The target was a TaqI-like C-terminal specificity domain-containing protein from Archaea, possibly a single domain of it.

Target sequence: MITKEQGKEEIKKLVETPAILMKKVCFTPTATILTNNDYVPVNTVYVIHSKKNVPLEYLLAILNSKLIGFYTRRKYGATAMRGGFIELRTFEIEKIPIKIDQKLLPQITKNSSHLLSLNKRLNEIKDKQTDEKARLEKEIQKTDDEIDQEVYKIYGITKEEQKIIEESLK

Starting binder sequence: DDDDDDDDDDKFSLFNLFIKEIRLLAIALRKFKKGEISKKKFEEATKKINDFFDEKSYIILEDEKKFNRKYDKLLEEVLEIFE

Predicted complex (target, then binder):
Amino acid sequence: MITKEQGKEEIKKLVETPAILMKKVCFTPTATILTNNDYVPVNTVYVIHSKKNVPLEYLLAILNSKLIGFYTRRKYGATAMRGGFIELRTFEIEKIPIKIDQKLLPQITKNSSHLLSLNKRLNEIKDKQTDEKARLEKEIQKTDDEIDQEVYKIYGITKEEQKIIEESLK
Amino acid sequence: DDDDDDDDDDKFSLFNLFIKEIRLLAIALRKFKKGEISKKKFEEATKKINDFFDEKSYIILEDEKKFNRKYDKLLEEVLEIFE
Repeated sequence: MITKEQGKEEIKKLVETPAILMKKVCFTPTATILTNNDYVPVNTVYVIHSKKNVPLEYLLAILNSKLIGFYTRRKYGATAMRGGFIELRTFEIEKIPIKIDQKLLPQITKNSSHLLSLNKRLNEIKDKQTDEKARLEKEIQKTDDEIDQEVYKIYGITKEEQKIIEESLK
Repeated sequence: DDDDDDDDDDKFSLFNLFIKEIRLLAIALRKFKKGEISKKKFEEATKKINDFFDEKSYIILEDEKKFNRKYDKLLEEVLEIFE
């Protein structure tokens, strides 16, 4: 006889890495990179593998950007859950056009990798080193802002549009 | 004679449609934030924009003239909502 616990076990799948993990329920698209093979609760996250010749860090930067956050909020926010969260579906994520800008690709990939490293370090130190925490949070914000500016350049978003986008997400 | 079945042409067209959608949504939001349209009109415009790009984007891959006529109609309807 199959139990509810056996049903939950069927929901987790071993994921081959590297892969992007993206939350299904989010305020704006929220993703990270999994670097070691592990079991992933595929009922709560999507697993994304990049097509050939696109670095995962580049794709991650676009998916987590304020531009894509604005798009998803405007497109799906009308049916938002309690607290303003939305549930993204597979075909909605697949509709997001990823533009490959060969000129900006190395810089965005580098900044995205740097941001991942900064967040990892921040999680490791928790409350033990207040001065380092403050420096990391400042550099995280700076790097995150640089990535968003690079994404706006890729998509040709004007300064006026950038202001609207950023104000909408506050 | 370039018999190019490259996905890049389709991606370029869909990319341009994505940008058009972003810009219309930003315009509607700015008008709402400036108090130029009501919340009801903002939600009506947003829904009409979203529905159009969900339902009609594929048309540009098959018949650009047909898409352009439908897009022009969308613009007229959205502008009417703004008034």

All structures and binding effects described here were computed, and none was measured.

Trial 1 made the substitution D6N, which left predicted affinity about the same. Binder position 6 lay in the first helix, and neither Asp6 nor Asn6 made steady contact with the target, so the lost charge had no obvious partner to affect. The starting design remained the best design so far.

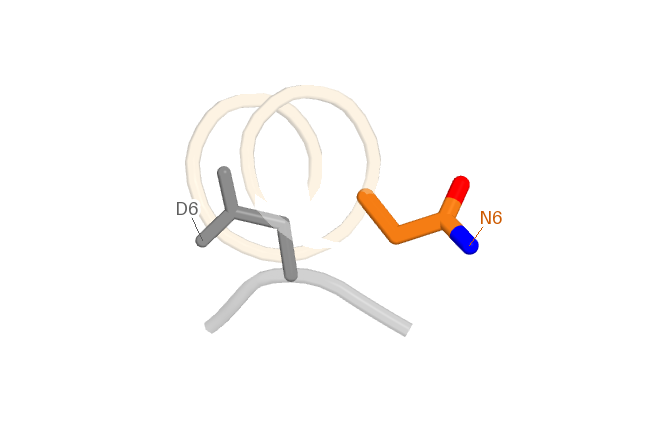
D6N, with no target residue near enough to draw; close-ups show the old side chain in gray, the new one in orange and target residues in blue. These views use one predicted model apiece and draw its polar contacts as dashes; a bond that most other predictions lack is treated as absent in the text.

In trial 2, F18L made predicted affinity fall sharply. Phe18, in the binder's second helix, had packed against the target's Ile68, Tyr71, Pro97 and Tyr155. With Leu18, the binder could not be placed on the target with confidence. Leucine is hydrophobic too, so this site probably needed the size or flat aromatic face of phenylalanine as well. The substitution was dropped.

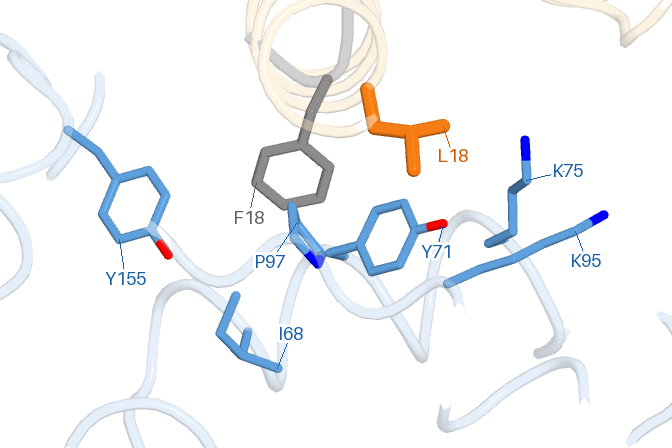
F18L beside target Ile68, Tyr71, Pro97 and Tyr155.

Trial 3, F15W/N50K, was predicted to be tolerated, ranking level with the starting design. In the second helix, Phe15 had rested on target Lys99 and Tyr155, whereas the larger Trp15 lay against Leu67, Ile68, Tyr71, Pro97 and Tyr155. In the third helix, Asn50 had hydrogen-bonded to the backbone of target Arg74 and Lys75 and packed against Lys75; Lys50 made only a backbone hydrogen bond to Arg74. The binder sat differently on the target, so this was an alternative arrangement with no net gain, and it was not kept.

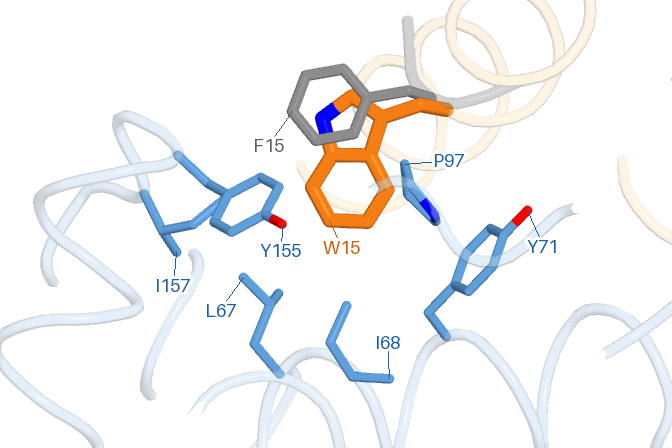
F15W with target Leu67, Ile68, Tyr71, Pro97 and Tyr155, the old binder superimposed on the new pose.

With E21G, trial 4 scored below the starting design. Glu21, in the binder's second helix, had packed against target Tyr71 and formed a salt bridge with Lys75, while Gly21 had no lasting contact. Losing those interactions was the likely cost, though glycine also tends to destabilize a helix. Glu21 stayed.

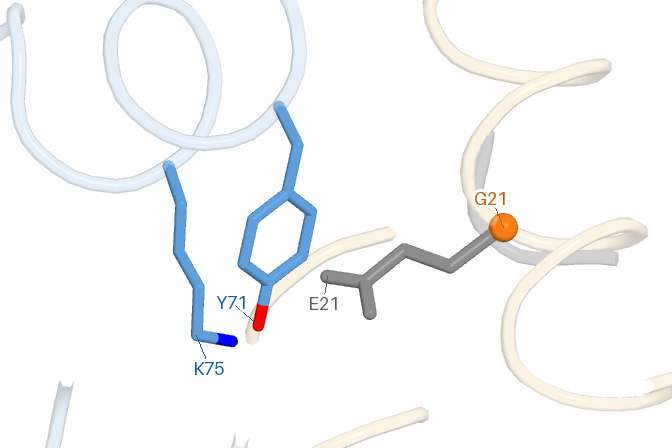
E21G next to target Tyr71 and Lys75.

F15Y/I22H, in trial 5, was predicted to be severely damaging. No reliable pose emerged to replace the contacts of binder Phe15 with target Lys99 and Tyr155, or of Ile22 with Leu67, Phe70 and Tyr71. Putting a polar histidine on such a hydrophobic patch was a plausible cause, but its effect could not be separated from that of the new hydroxyl at position 15. Both substitutions were discarded.

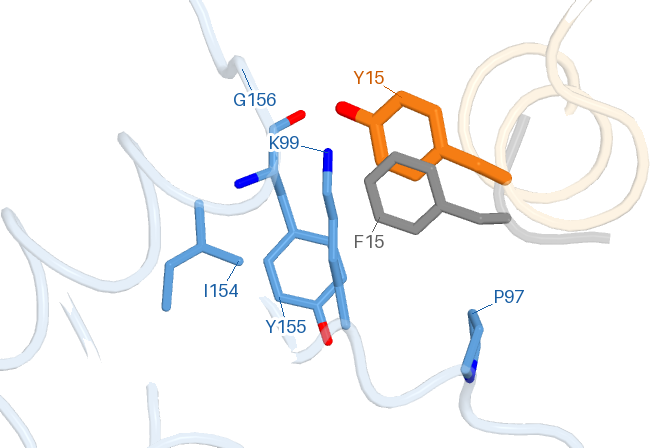
F15Y near target Pro97, Lys99 and Tyr155, with the variant overlaid on the earlier pose.

Trial 6 paired F18Y/N50D and ranked far worse than the starting design. The binder's placement became uncertain. Tyr18 may have brought an unsatisfied hydroxyl into the site that Phe18 had filled among target Ile68, Tyr71, Pro97 and Tyr155. Asp50, meanwhile, lacked the amide group with which Asn50 could donate hydrogen bonds to the backbone of target Arg74 and Lys75. Either could have been responsible, and neither was kept.

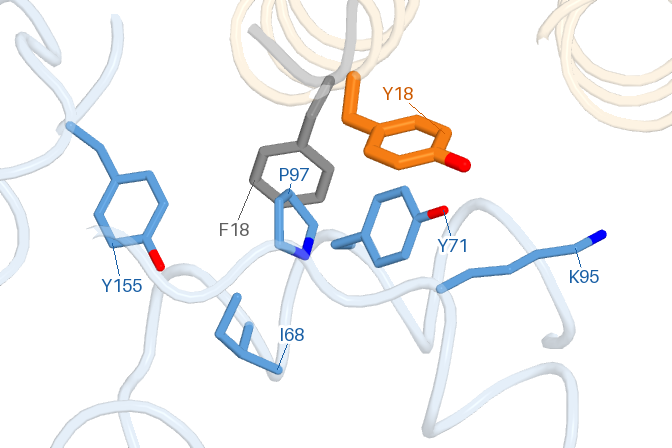
F18Y among target Ile68, Tyr71, Pro97 and Tyr155, with the variant overlaid on the earlier pose.

In trial 7, F15Y/E21Y/I22Y/R23Y underperformed badly in silico. The model gave no trustworthy pose for this tyrosine-rich second helix. Besides altering Phe15 and crowding the position of Ile22, the substitutions removed the charges behind the salt bridges from binder Glu21 to target Lys75 and from binder Arg23 to target Glu161. Arg23 had also hydrogen-bonded to the backbone of target Gly156. No single cause could be picked out, and the starting design stood.

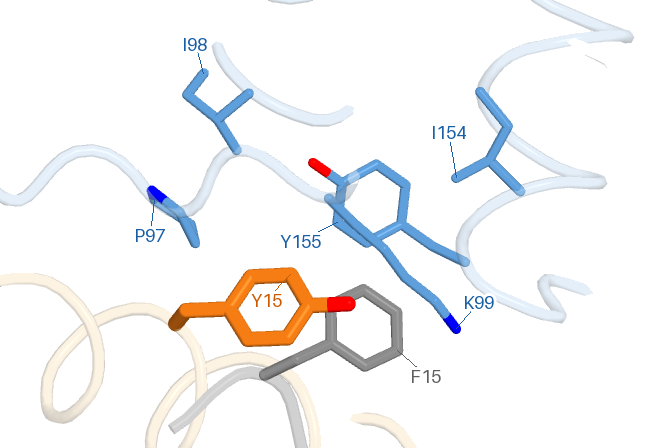
The F15Y substitution of trial 7, near target Pro97, Lys99 and Tyr155.

Trial 8 introduced A26V, and predicted affinity rose. Ala26, in the binder's second helix, had touched target Phe70 and Ile164. Val26 kept these contacts and also reached Glu161 and Ile165, suggesting that its branched, nonpolar side chain filled space that alanine had left empty. This variant became the best design so far.

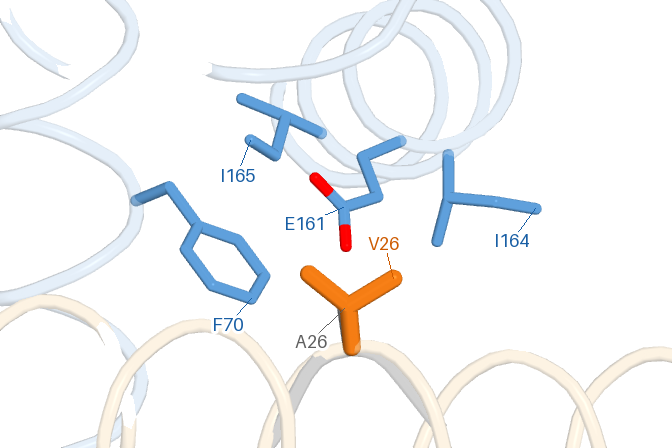
A26V against target Phe70, Glu161, Ile164 and Ile165.

F15Y/F18Y/R23N/L25A scored far below the Val26 design in trial 9. The prediction did not settle on a credible pose. Both binder phenylalanines that had packed against target Tyr155 gained hydroxyls, Asn23 lacked the charge and reach that had paired Arg23 with target Glu161, and Ala25 offered less surface than Leu25 had laid against target Phe70 and Arg74. Any of these could have contributed, and the set was rejected.

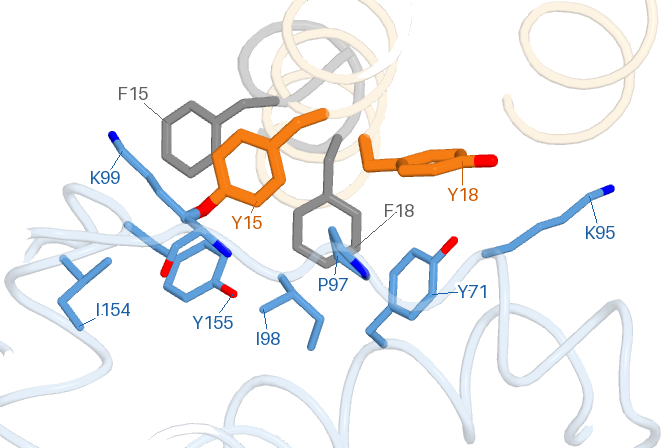
F15Y and F18Y near target Tyr71, Pro97, Lys99 and Tyr155.

In trial 10, F15L/I19F/E21Q/F53V brought a large fall in predicted affinity. Binder Leu15 packed against target Pro97 and Lys99 but lost the contact Phe15 had made with Tyr155, which Phe19 still touched as Ile19 had. Gln21 stayed against target Tyr71 without the salt bridge to Lys75. In the third helix, Val53 gave up the faint contact of Phe53 with that same lysine. These losses may have added up, though none was isolated. The best design so far was unchanged.

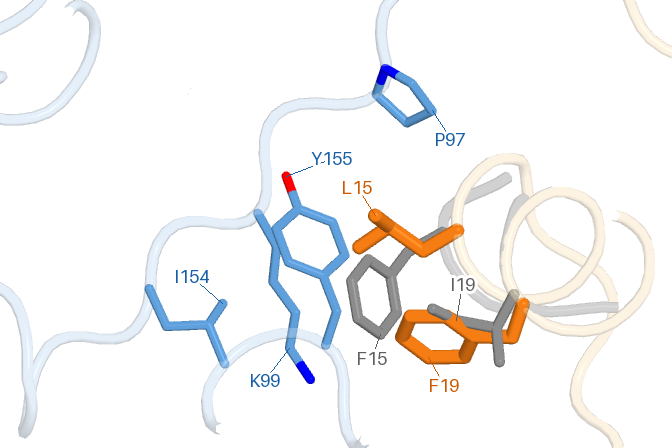
F15L and I19F with target Pro97, Lys99, Ile154 and Tyr155.

F18Q, in trial 11, ranked far worse than the best design so far. In the Val26 design, Phe18 had contacted target Ile68, Tyr71, Ile96, Pro97 and Tyr155. Gln18 retained only Pro97, and binder Ile22 also lost its contact with target Phe70. A flexible, polar amide apparently could not stand in for the ring, which together with F18L pointed to Phe18 as an anchor. It was retained.

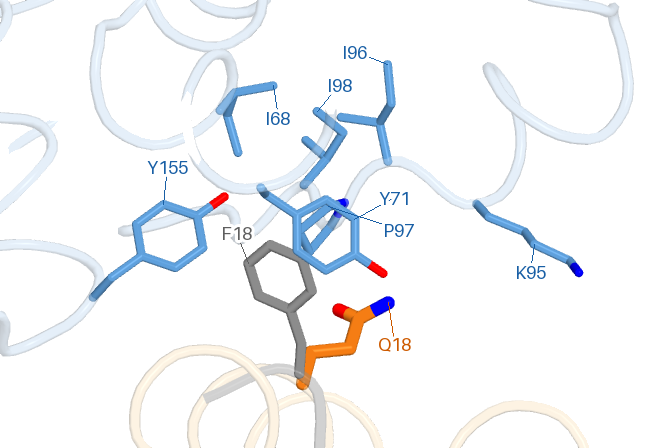
F18Q among target Ile68, Tyr71, Ile96, Pro97 and Tyr155.

Trial 12 combined F18Y/I19W/V26R/L29F, which was predicted to be highly damaging. No dependable pose was found. Along the binder's second helix, the substitutions added a hydroxyl to the anchor, bulk where Ile19 had met target Tyr155, a long charged side chain in the mostly hydrophobic site of Val26, and a ring where Leu29 had met target Ile164. Their separate effects were unknown, and the variant was set aside.

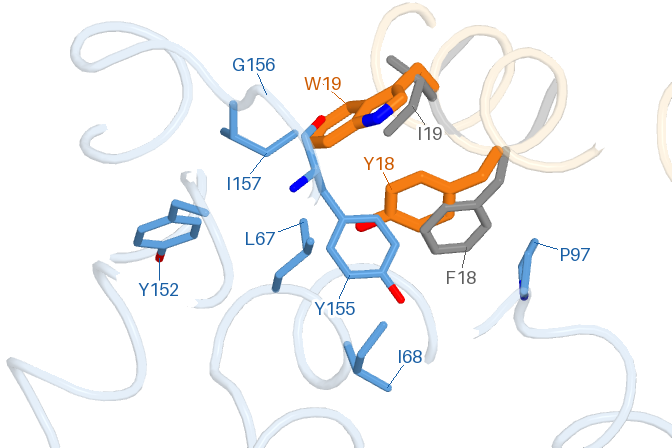
F18Y and I19W near target Leu67, Ile68, Pro97 and Tyr155, with the variant overlaid on the earlier pose.

In trial 13, L29F/F42W outperformed the Val26 design in silico. Binder Leu29 had packed against target Ile164, and Phe29 extended to Ser168 as well. In the third helix, Phe42 had only grazed target Arg74, whereas Trp42 packed against it, as suits a broad aromatic ring beside an arginine. Both larger side chains seemed to cover more of the target, though the gain could not be assigned to either alone. Both entered the new best design so far.

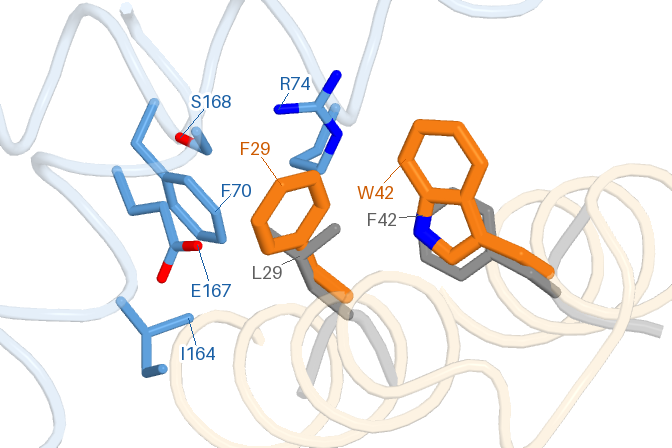
L29F and F42W with target Phe70, Arg74, Ile164, Glu167 and Ser168.

Predicted affinity fell steeply with L14V/F29G in trial 14. Gly29 scarcely reached target Ile164, where Phe29 had covered both Ile164 and Ser168. Binder Val14 brushed target Pro97, which Leu14 had not steadily touched, and binder Phe15 gained contacts with Pro97 and Ile98. Losing the ring, with glycine perhaps loosening the second helix, seemed the likelier cause, although Val14 was not tested alone. Neither substitution was carried forward.

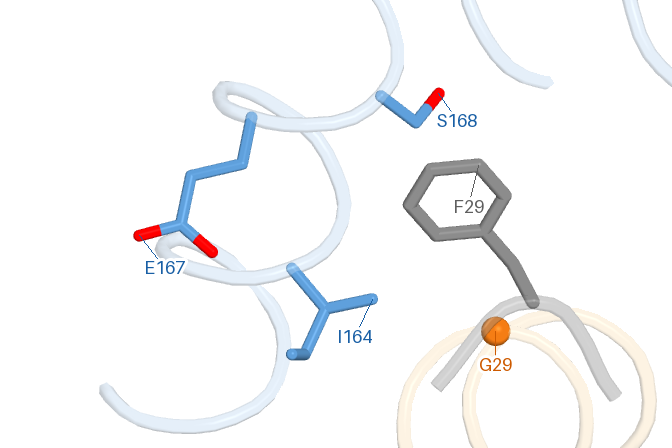
F29G opposite target Ile164, Glu167 and Ser168.

Trial 15 tested L14I, which was predicted to be tolerated, with no clear change in rank. Unlike Leu14, binder Ile14 packed against target Pro97. The neighboring Phe15 gained target Pro97 and Ile98 but lost Tyr155, and binder Asp54 lost a salt bridge with target Lys95. Gains and losses may have canceled out, and Leu14 stayed.

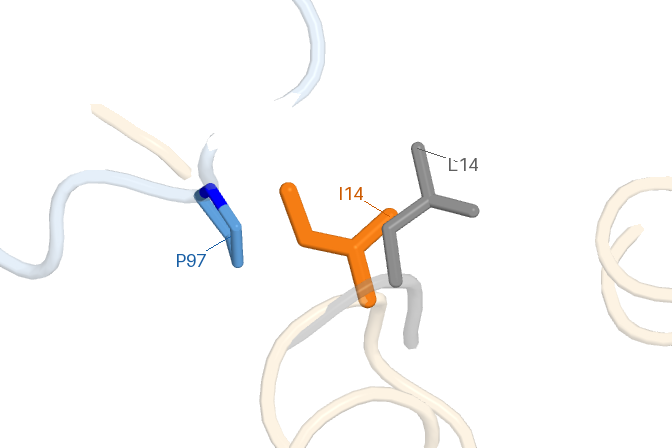
L14I beside target Pro97.

V26R/K39R, in trial 16, scored far below the best design so far. The binder again had no convincing pose. Lys39, in its third helix, had made no steady target contact and the swap preserved its charge, so suspicion fell mainly on Arg26. Val26 had fitted among target Phe70, Glu161, Ile164 and Ile165, a site probably too tight and hydrophobic for arginine despite the nearby glutamate. The pair was dropped.

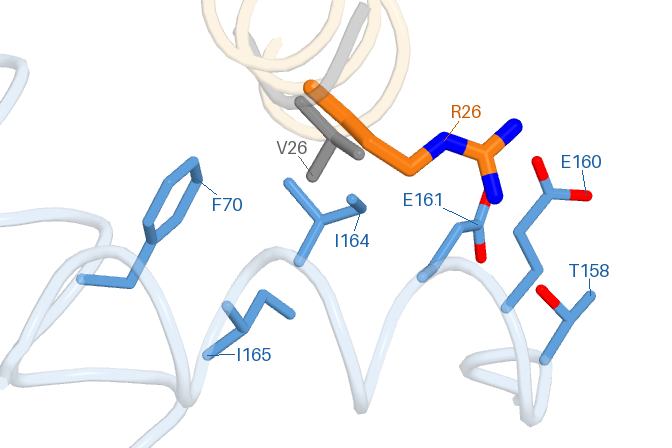
V26R near target Phe70, Glu161, Ile164 and Ile165, with the variant overlaid on the earlier pose.

Trial 17, D1S/D6N/E21H/K33S, was predicted to be advantageous. In the preceding design, binder Glu21 had offered only its salt bridge to target Lys75, while His21 packed against both Tyr71 and Lys75. Ser33, in the second helix, made only slight contact with target Glu167, against which Lys33 had packed, and binder Phe29 now reached that glutamate. Positions 1 and 6 stayed clear of the target before and after, and D6N alone had been neutral. The histidine ring and the wider contact of Phe29 were plausible contributors, but neither was isolated. All four substitutions passed into the best design so far.

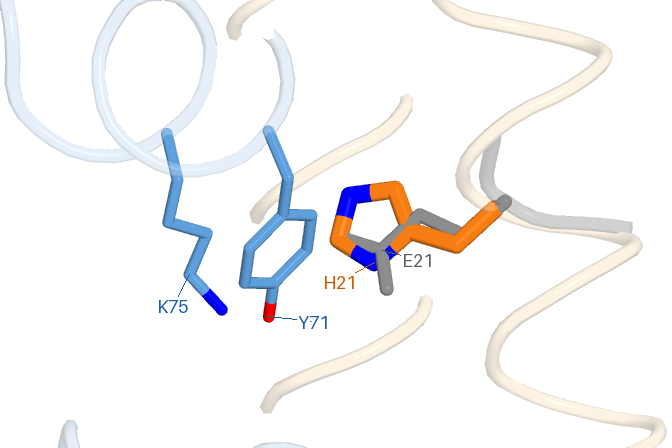
E21H with target Tyr71 and Lys75.

In trial 18, D5L/K65D ranked about the same as the best design so far. Binder positions 5 and 65, in the first and fourth helices, had no steady contact with the target before or after, which probably explained why such different side chains mattered little. They were not adopted.

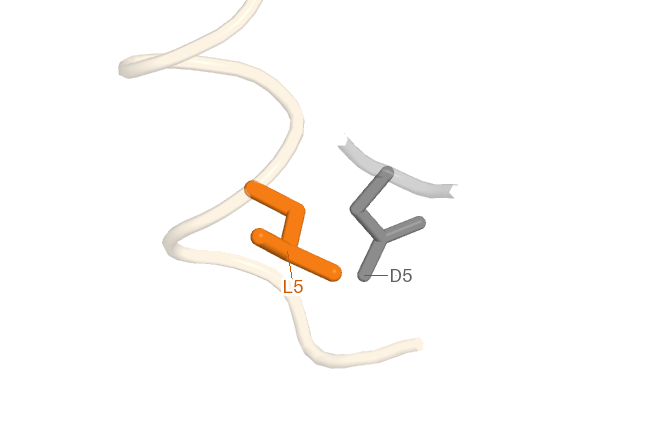
D5L, with the old binder superimposed on the new pose and no target residue near enough to draw.

The best design overall came from trial 17 and carried D1S/D6N/E21H/A26V/L29F/K33S/F42W. It ranked far better than the starting design, and its interface was predicted with confidence.

Final binder sequence: SDDDDNDDDDKFSLFNLFIKHIRLLVIAFRKFSKGEISKKKWEEATKKINDFFDEKSYIILEDEKKFNRKYDKLLEEVLEIFE

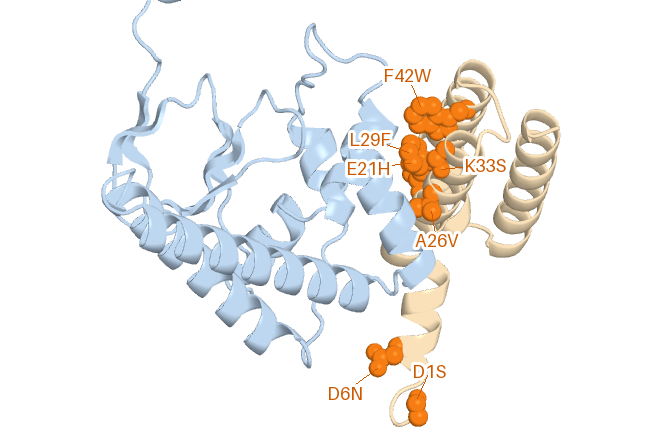
The final complex, with the target in pale blue, the binder in pale orange and side chains that differ from the start as orange spheres.

For this target, the predictions favored a binder whose second helix laid hydrophobic side chains along the surface from Tyr155 and Tyr71 to Phe70 and Ile164. The clearest preferences on the binder were phenylalanine at 18 and the compact, branched valine at 26. Phe15, Ile19, Ile22 and Leu25 completed this face, and tryptophan at 15 was tolerated alongside N50K in a different pose. Aromatic rings at 29 and 42 were favored as a pair, against target Ile164 and Arg74 respectively. Position 21 appeared to need a side chain that engaged target Tyr71 and Lys75, with histidine in the best design.

Polar contacts bordered this face in the final model. Binder Arg23 bonded to target Glu161 and the Gly156 backbone, Arg30 to Glu160, Asn50 to the Arg74 backbone, and Asp54 to Lys75, although none of these binder residues was tested alone.

The predictions argued against leucine or glutamine at 18 and glycine at 21. With less certainty, since they appeared only in combinations, they also disfavored tyrosine at 15 or 18, histidine or tyrosine at 22, arginine at 26 and glycine at 29. Substitutions confined to positions away from the target made little predicted difference.